The surface that this nanobody covered on its target, a DUF4440 domain-containing protein from Cytophagales, combined hydrophobic side chains from strands and a helix with loops offering lysines and exposed backbone.

Target sequence: MNKLQIMVFALVWGGLLATHTSANAQTHKKDMEKIQTLITTIVGAADSRNATTLEKHLHPEFRVVANRFGGDDAKVLPKKVYLDLIKAGKIGGDKRSIAIESIDVKDHIAVAKATLTGSKAVFTSFYQFVKNAQNEWLLINDMPLINAKN

Starting nanobody: QVQLVESGGGLVQAGGSLRLSCAASGRTFSINVMGWFRQAPGKEREFVAAIILIYDFTYYADSVKGRFTISRDNAKNTVYLQMNSLKPEDTAVYYCAAARGYENVKREENYNYWGQGTQVTVSS

The predicted pose of the binder on its target:
């Protein structure tokens, strides 16, 4: 085997490894960006009472879990109830600024922490996301701590 | 700075129904909880029902669960108390109350604003 054949072999392997490593890093970066965009989209849809957009990005088993909000224990708001309240104008409609504090993506699951500041309340939300069979990210759980601004 | 006006009280036969209304006016943007309390003659004022306006979470006293329903109308800054299957022991002055905070809604000391009350009398 001459020096030219060895050099060609090394270049092929080096190019393949670099391409594979770059593709994996880009996939992880894409998922991080998708979660950031998803939070912004969901919060914006709730603020504008856009139930159609909300339903599209919420997993069928989505719920809000509000611990000690008005009481001493957790209250669970299933997806249908949450969307019905949006449609009825009972919740939403207050524009909130978004500060995403952390996002952790592991394969087909993710968690995030965000602070949402509205005119009447500050929400510290812990979010959970899943990637479905179609590789779409969906919000499956929101656990807010809600403090009045009054 | 917030005024609460109750209406809909009156005399009703046992087993009957009545709907109370509480209209809020003034600086209503600061209100996050609305509730109902009642006081019978010679008794302490007690919690009846409350609603947290941001998620419409509702809370009821055990004595009224299944019979009373609290609801609201955002367009009118009004809450309602639908009282069904009324009993003589429901006879009381009913007070509307409002809070700026989200503390335990069953505790009257957490409410910042109070109405003048409306009499409900349930006859046998």
């Amino acid at each position: 085997m001459n020096k030219l054949q060895i050099m060609v072999f090394a270049l092929v392997w080096g190019g393949l490894l670099a391409t594979h490593t770059s593709a994996n890093a880009q996939t992880h970066k894409k998922d991080m960006e998708k979660i950031q965009t998803l939070i912004t989209t969901i919060v914006g849809a709730a603020d504008s009472r856009n139930a159609t957009t909300l339903e599209k990005h919420l997993h069928p088993e989505f719920r809000v879990v509000a611990n000690r909000f008005g009481g001493d224990d957790a209250k669970v708001l299933p997806k249908k109830v949450y969307l019905d309240l949006i449609k009825a104008g009972k919740i939403g409609g207050d524009k909130r600024s978004i500060a995403i504090e952390s996002i952790d993506v592991k394969d087909h699951i993710a968690v995030a922490k965000a602070t949402l500041t509205g005119s009447k309340a500050v929400f510290t939300s812990f979010y959970q996301f899943v990637k479905n069979a179609q590789n779409e990210w969906l919000l499956i759980n929101d656990m807010p701590l809600i403090n009045a601004k009054n | 700075q917030v005024q609460l006006v109750e209406s809909g009280g009156g005399l009703v036969q046992a087993g009957g129904s009545l709907r109370l209304s509480c209209a809020a006016s003034g600086r209503t943007f600061s209100i996050n909880v609305m509730g109902w309390f009642r006081q019978a003659p010679g008794k302490e004022r007690e919690f009846v029902a409350a609603i947290i306006l941001i998620y419409d979470f509702t809370y009821y006293a055990d004595s009224v669960k299944g019979r009373f329903t609290i609801s609201r109308d955002n367009a009118k800054n009004t809450v309602y108390l639908q009282m069904n299957s009324l009993k003589p022991e429901d006879t009381a002055v009913y007070y509307c109350a409002a809070a700026r905070g989200y503390e335990n809604v069953k505790r009257e000391e957490n409410y910042n604003y109070w109405g003048q009350g409306t009499q409900v009398t349930v006859s046998s």

Numbering runs sequentially along each chain rather than by an antibody scheme. Nothing was measured in a lab: every structure and every outcome was a computed prediction.

At the start, the binder's CDR2 lay across target F69, L77, I91, F123 and I146. CDR1 reached target K120, and CDR3 paired with the backbone of target G70. Each mutant was compared with the parent, meaning the best design up to that point.

What Y102G did to predicted binding was strengthen it. The CDR3 tyrosine had rested against target F69, I146, N147 and A148. Glycine gave up those contacts but kept the backbone hydrogen bond with target G70. Elsewhere, binder Y55 shifted from target I91 toward V64 and F123, and binder F29 and I31 lost their hydrogen bonds to target K120. Removing the ring may have let the binder settle differently. This mutant became the parent.

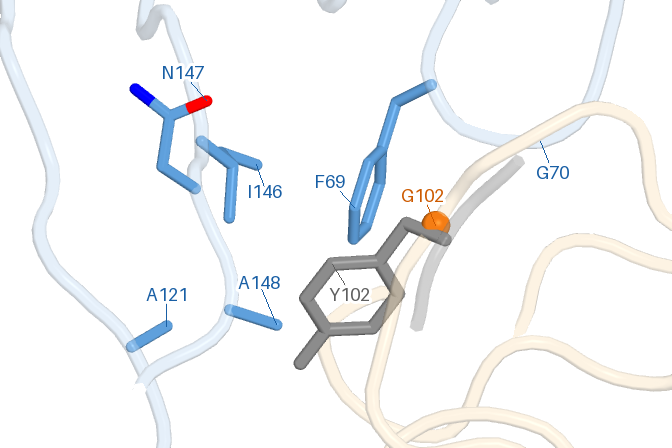
Y102G beside target F69, G70 and I146, with the old side chain in gray, the new one in orange and target residues in blue. Only one of the repeated predictions is pictured each time, with dashes for its possible hydrogen bonds; a bond that most other predictions lack is treated as absent in the text.

N32Y, in CDR1, was computed to be unfavorable. Asparagine had hydrogen-bonded to the backbone of target K120, whereas tyrosine only leaned on target A148. Binder T58 also lost its bond to target K75. A bulky ring was probably a poor substitute for an amide facing exposed backbone.

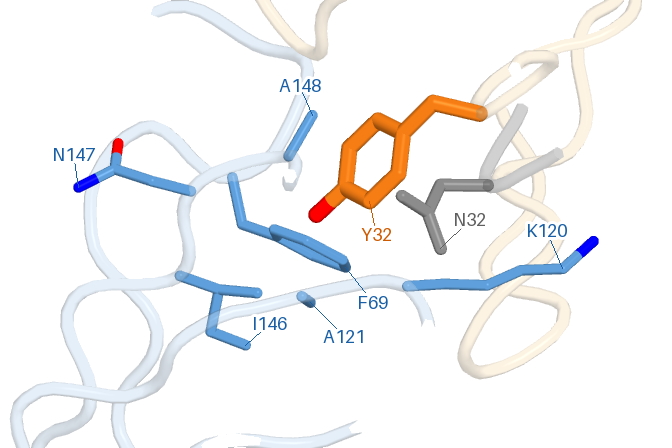
N32Y near target K120 and A148.

Variant Y55F showed a large loss in predicted affinity. This CDR2 tyrosine had touched target V64, L77, F123, P144 and I146, and phenylalanine kept nearly the same company, exchanging F123 for F69. Binder N74, in the framework, lost backbone partners at target G89 and K90 and found one at A88. The missing hydroxyl had made no evident hydrogen bond, so the contacts did not explain the size of the loss.

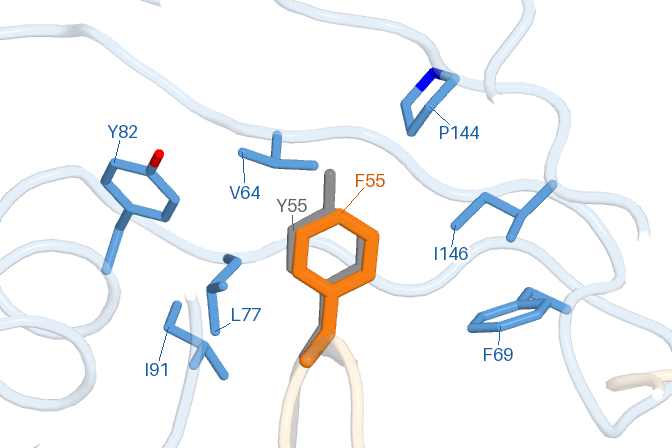
Y55F among target V64, L77, P144 and I146.

The I52T variant was predicted to bind more avidly than the parent. Both side chains touched target F69, so the differences lay elsewhere in CDR2: binder D56 gained a salt bridge with target K90, and binder Y59 a hydrogen bond to the backbone of target G71. Threonine is branched like isoleucine but smaller, which may have helped the loop seat itself. The swap was carried forward.

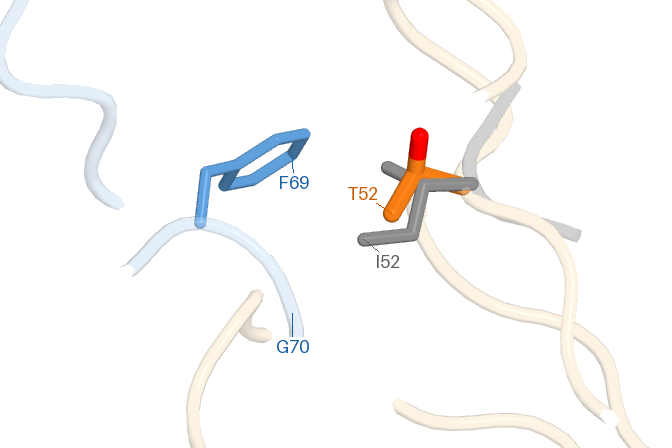
I52T beside target F69 and G70.

With R100N swapped into CDR3, the binder was expected to bind about as well as the parent. Arginine had only grazed target A148, K149 and N150, and asparagine grazed A148 alone. So peripheral a side chain probably contributed little either way, and the parent was retained.

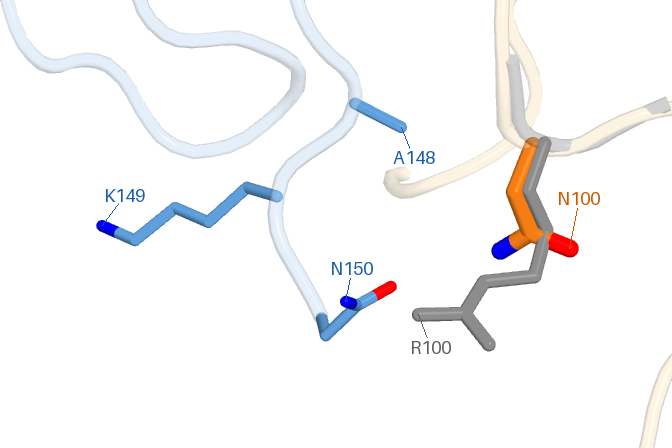
R100N near target A148, K149 and N150.

I54Q left modelled binding essentially as it was. Glutamine met the same target residues as the CDR2 isoleucine, F69, F123 and I146, perhaps using its methylene groups to cover them. Binder D56 lost its salt bridge, while binder R72 gained a hydrogen bond to target K90. The swap was not kept.

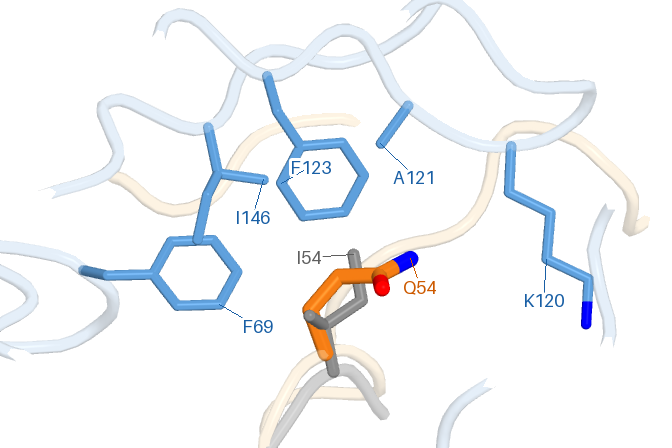
I54Q against target F69, F123 and I146.

Y55W was strongly unfavorable in the prediction. Tryptophan touched the same target residues as tyrosine: V64, L77, Y82, I91 and I146. However, binder N32 lost its bond to target K120, and binder D56 lost contact with target L85. The larger ring may have nudged the binder out of position, though these changes seemed small for such a penalty.

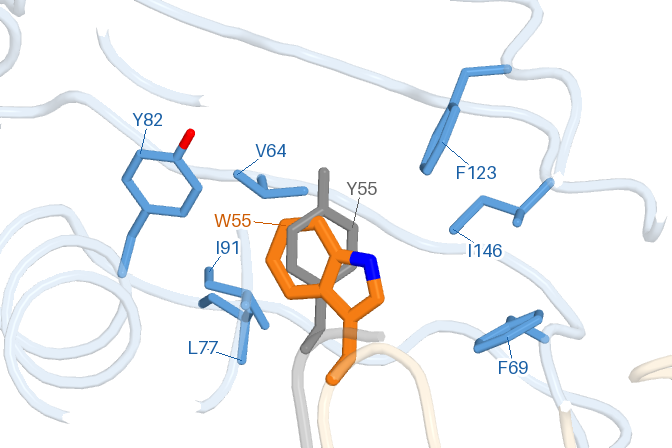
Y55W among target V64, L77, Y82, I91 and I146.

Variant F57L came out with a loss in computed affinity. The CDR2 phenylalanine had spanned target A66, F69, K75 and L77, but leucine reached only F69 and K75. Being hydrophobic was apparently not enough, and the patch seemed to need the breadth of a ring.

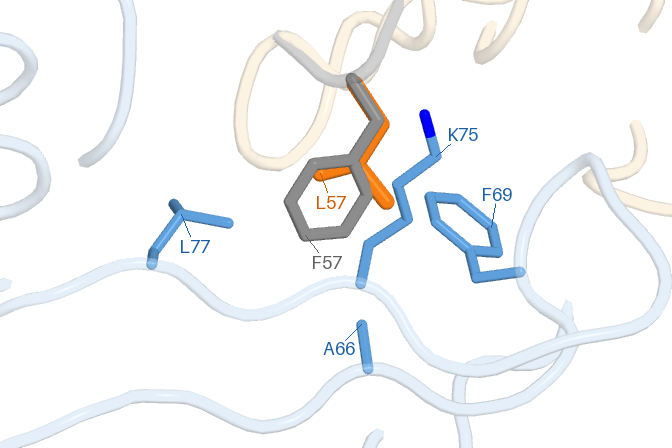
F57L beside target A66, F69, K75 and L77.

The N32Q variant was predicted to hold the target more tightly than the parent. Glutamine preserved asparagine's hydrogen bond to the backbone of target K120, added one to the backbone of N147, and touched F69. The extra methylene plausibly let the amide bridge separate parts of the target, which tyrosine had not done. This mutant became the parent.

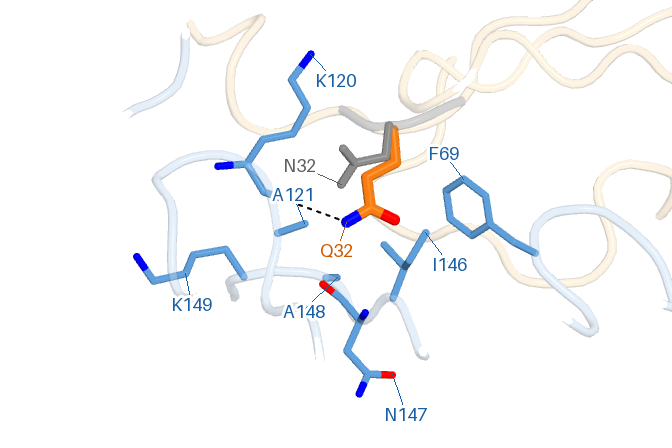
N32Q between target F69, K120 and N147.

Swapping in G102N produced a weaker binder in the model. Asparagine kept glycine's backbone bond with target G70, and added contact with F69 and a hydrogen bond to the backbone of I146. Those additions did not explain the loss. Since glycine had also outdone tyrosine, the loop may have benefited from glycine's conformational freedom or lack of bulk.

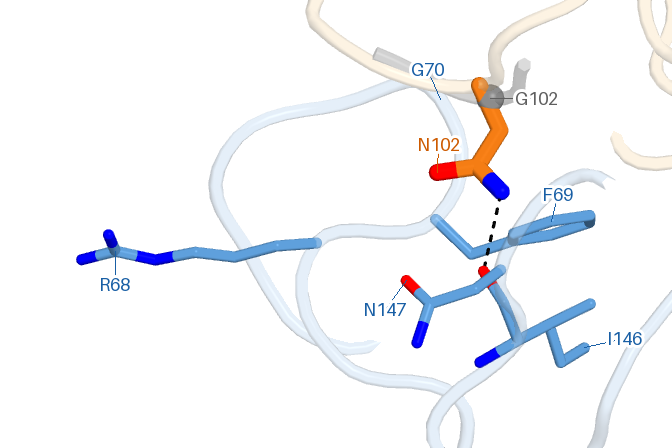
G102N near target F69, G70 and I146.

What Y55I did to predicted binding was weaken it sharply. Tyrosine had been nestled among target V64, L77, Y82, I91 and I146. With isoleucine, the complex could not be modelled reliably, so no new contacts could be read. Alongside the phenylalanine and tryptophan mutants, this suggested a site that needed tyrosine's particular shape and polar tip.

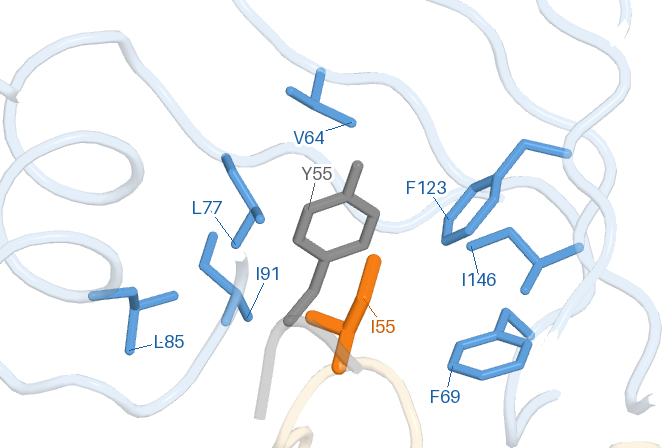
Y55I with target V64, L77, I91 and I146.

I31R/L53W/G102M was computed to be very unfavorable. Binder I31 and L53 had only skimmed the target. The new CDR1 arginine bonded to the backbone of target S119 and lay against K120, the CDR2 tryptophan covered target K120, A121 and A148, and the methionine added contact with target F69. Meanwhile, binder Q32 lost its bonds to target K120 and N147, and binder Y59 its bond to G71. The added bulk may have displaced them, but no single swap could be blamed.

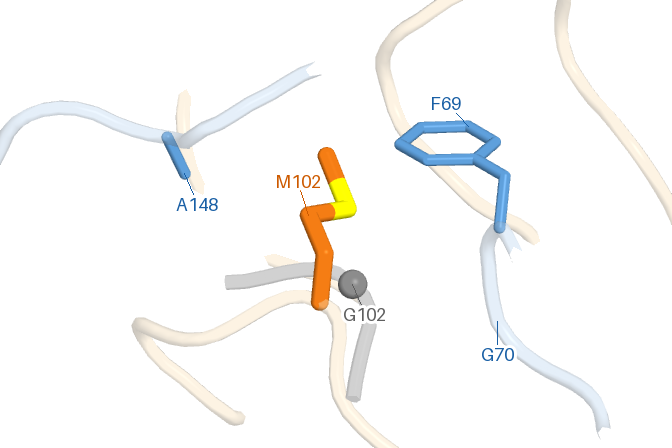
G102M near target F69, G70 and A148.

Variant F29D/D56E/E103G brought a gain in predicted affinity. In CDR1, aspartate settled against target S119, which phenylalanine had merely brushed. In CDR2, glutamate still touched target K90 but gave up aspartate's salt bridge and its contact with L85. Binder position 103 in CDR3 stayed marginal to target G70. The contacts offered no clear reason for the gain, and none of the swaps was tested alone. All three were carried forward.

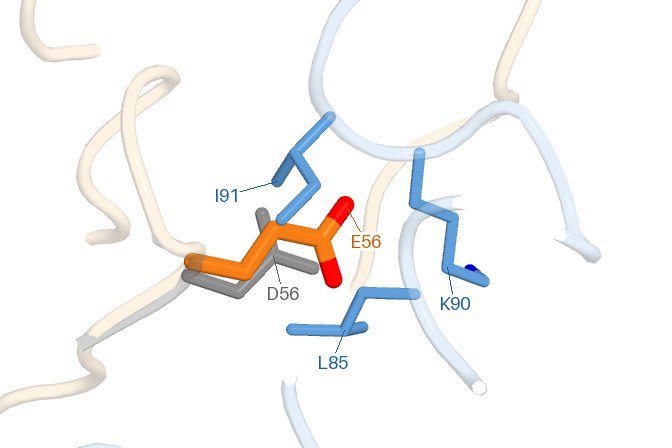
D56E beside target L85, K90 and I91.

The Q32N/E56D/G102Y variant was expected to bind far less avidly than the parent. It restored three starting residues. Aspartate recovered the salt bridge with target K90, and tyrosine again covered target F69, I146 and A148, but asparagine lacked glutamine's bonds to target K120 and N147. Binder Y59 also lost its bond to target G71. The result agreed with the earlier single swaps at 32 and 102, without showing how the cost was shared.

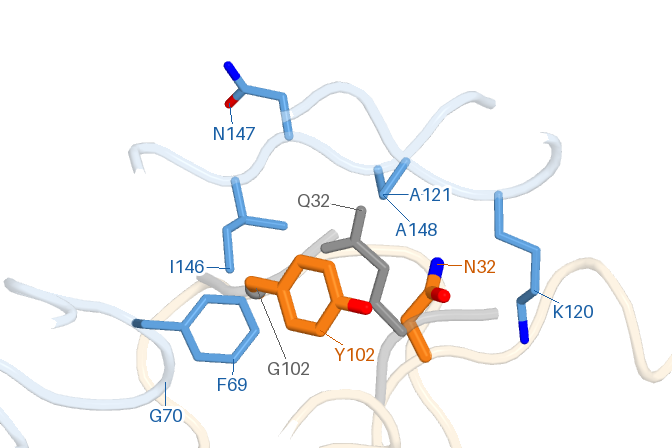
G102Y and Q32N near target F69, G70, K120 and N147.

With I54Q swapped into the current parent, the binder ended up weaker by prediction. Glutamine still met target F69, F123 and I146, while trading K120 for A121. Binder Q32, however, lost its contact with target F69 and its bond to N147, and binder Y59 lost its bond to G71. The same swap had been neutral when binder position 32 was asparagine. It may now have disturbed Q32, although the parents also differed at 29, 56 and 103.

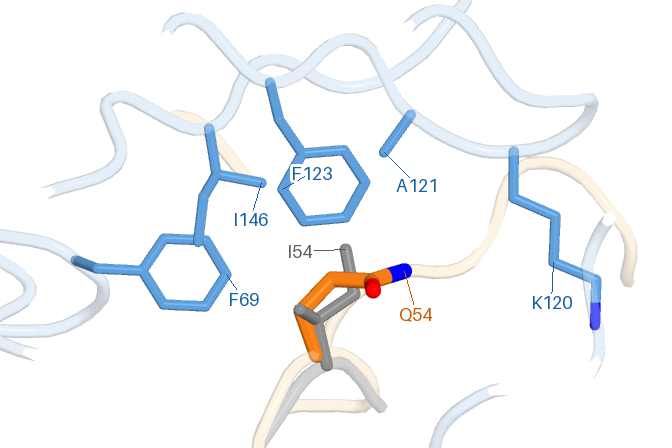
I54Q among target F69, K120, A121, F123 and I146.

The best design overall was F29D/N32Q/I52T/D56E/Y102G/E103G. It had a confidently modelled interface and was predicted to bind far better than the starting nanobody.

Final sequence: QVQLVESGGGLVQAGGSLRLSCAASGRTDSIQVMGWFRQAPGKEREFVAAITLIYEFTYYADSVKGRFTISRDNAKNTVYLQMNSLKPEDTAVYYCAAARGGGNVKREENYNYWGQGTQVTVSS

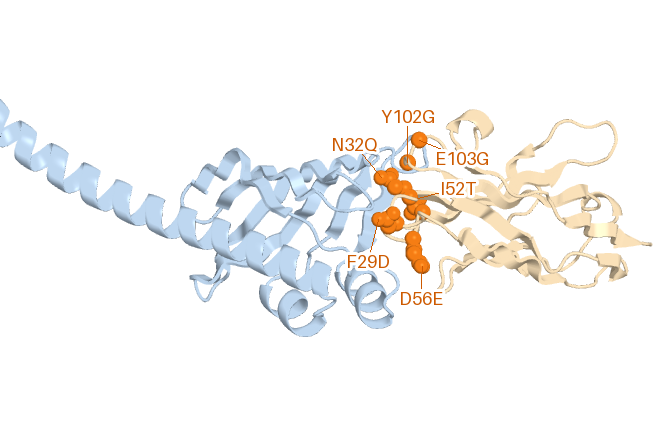
The final complex, with the target in pale blue, the binder in pale orange and side chains that differ from the start as orange spheres.

For this target, the predictions favored a closely fitted CDR2: tyrosine at binder 55 against target V64, L77, Y82 and I146, phenylalanine at 57 across target A66, F69, K75 and L77, and threonine at 52 and isoleucine at 54 beside target F69. Around that core, they favored hydrogen bonds to the target's backbone, with glutamine at binder 32 bridging K120 and N147, binder Y59 reaching F69 and G71, and glycine at 102 pairing with G70. Binder D29, E56 and G103 were supported only as a group, and position 100 was indifferent to the swap tried.

The predictions argued against replacing binder Y55, shrinking F57, putting a bulky ring at 32 or adding a side chain at 102. Extra contacts did not reliably help, and a swap tolerated in one parent could be costly in another.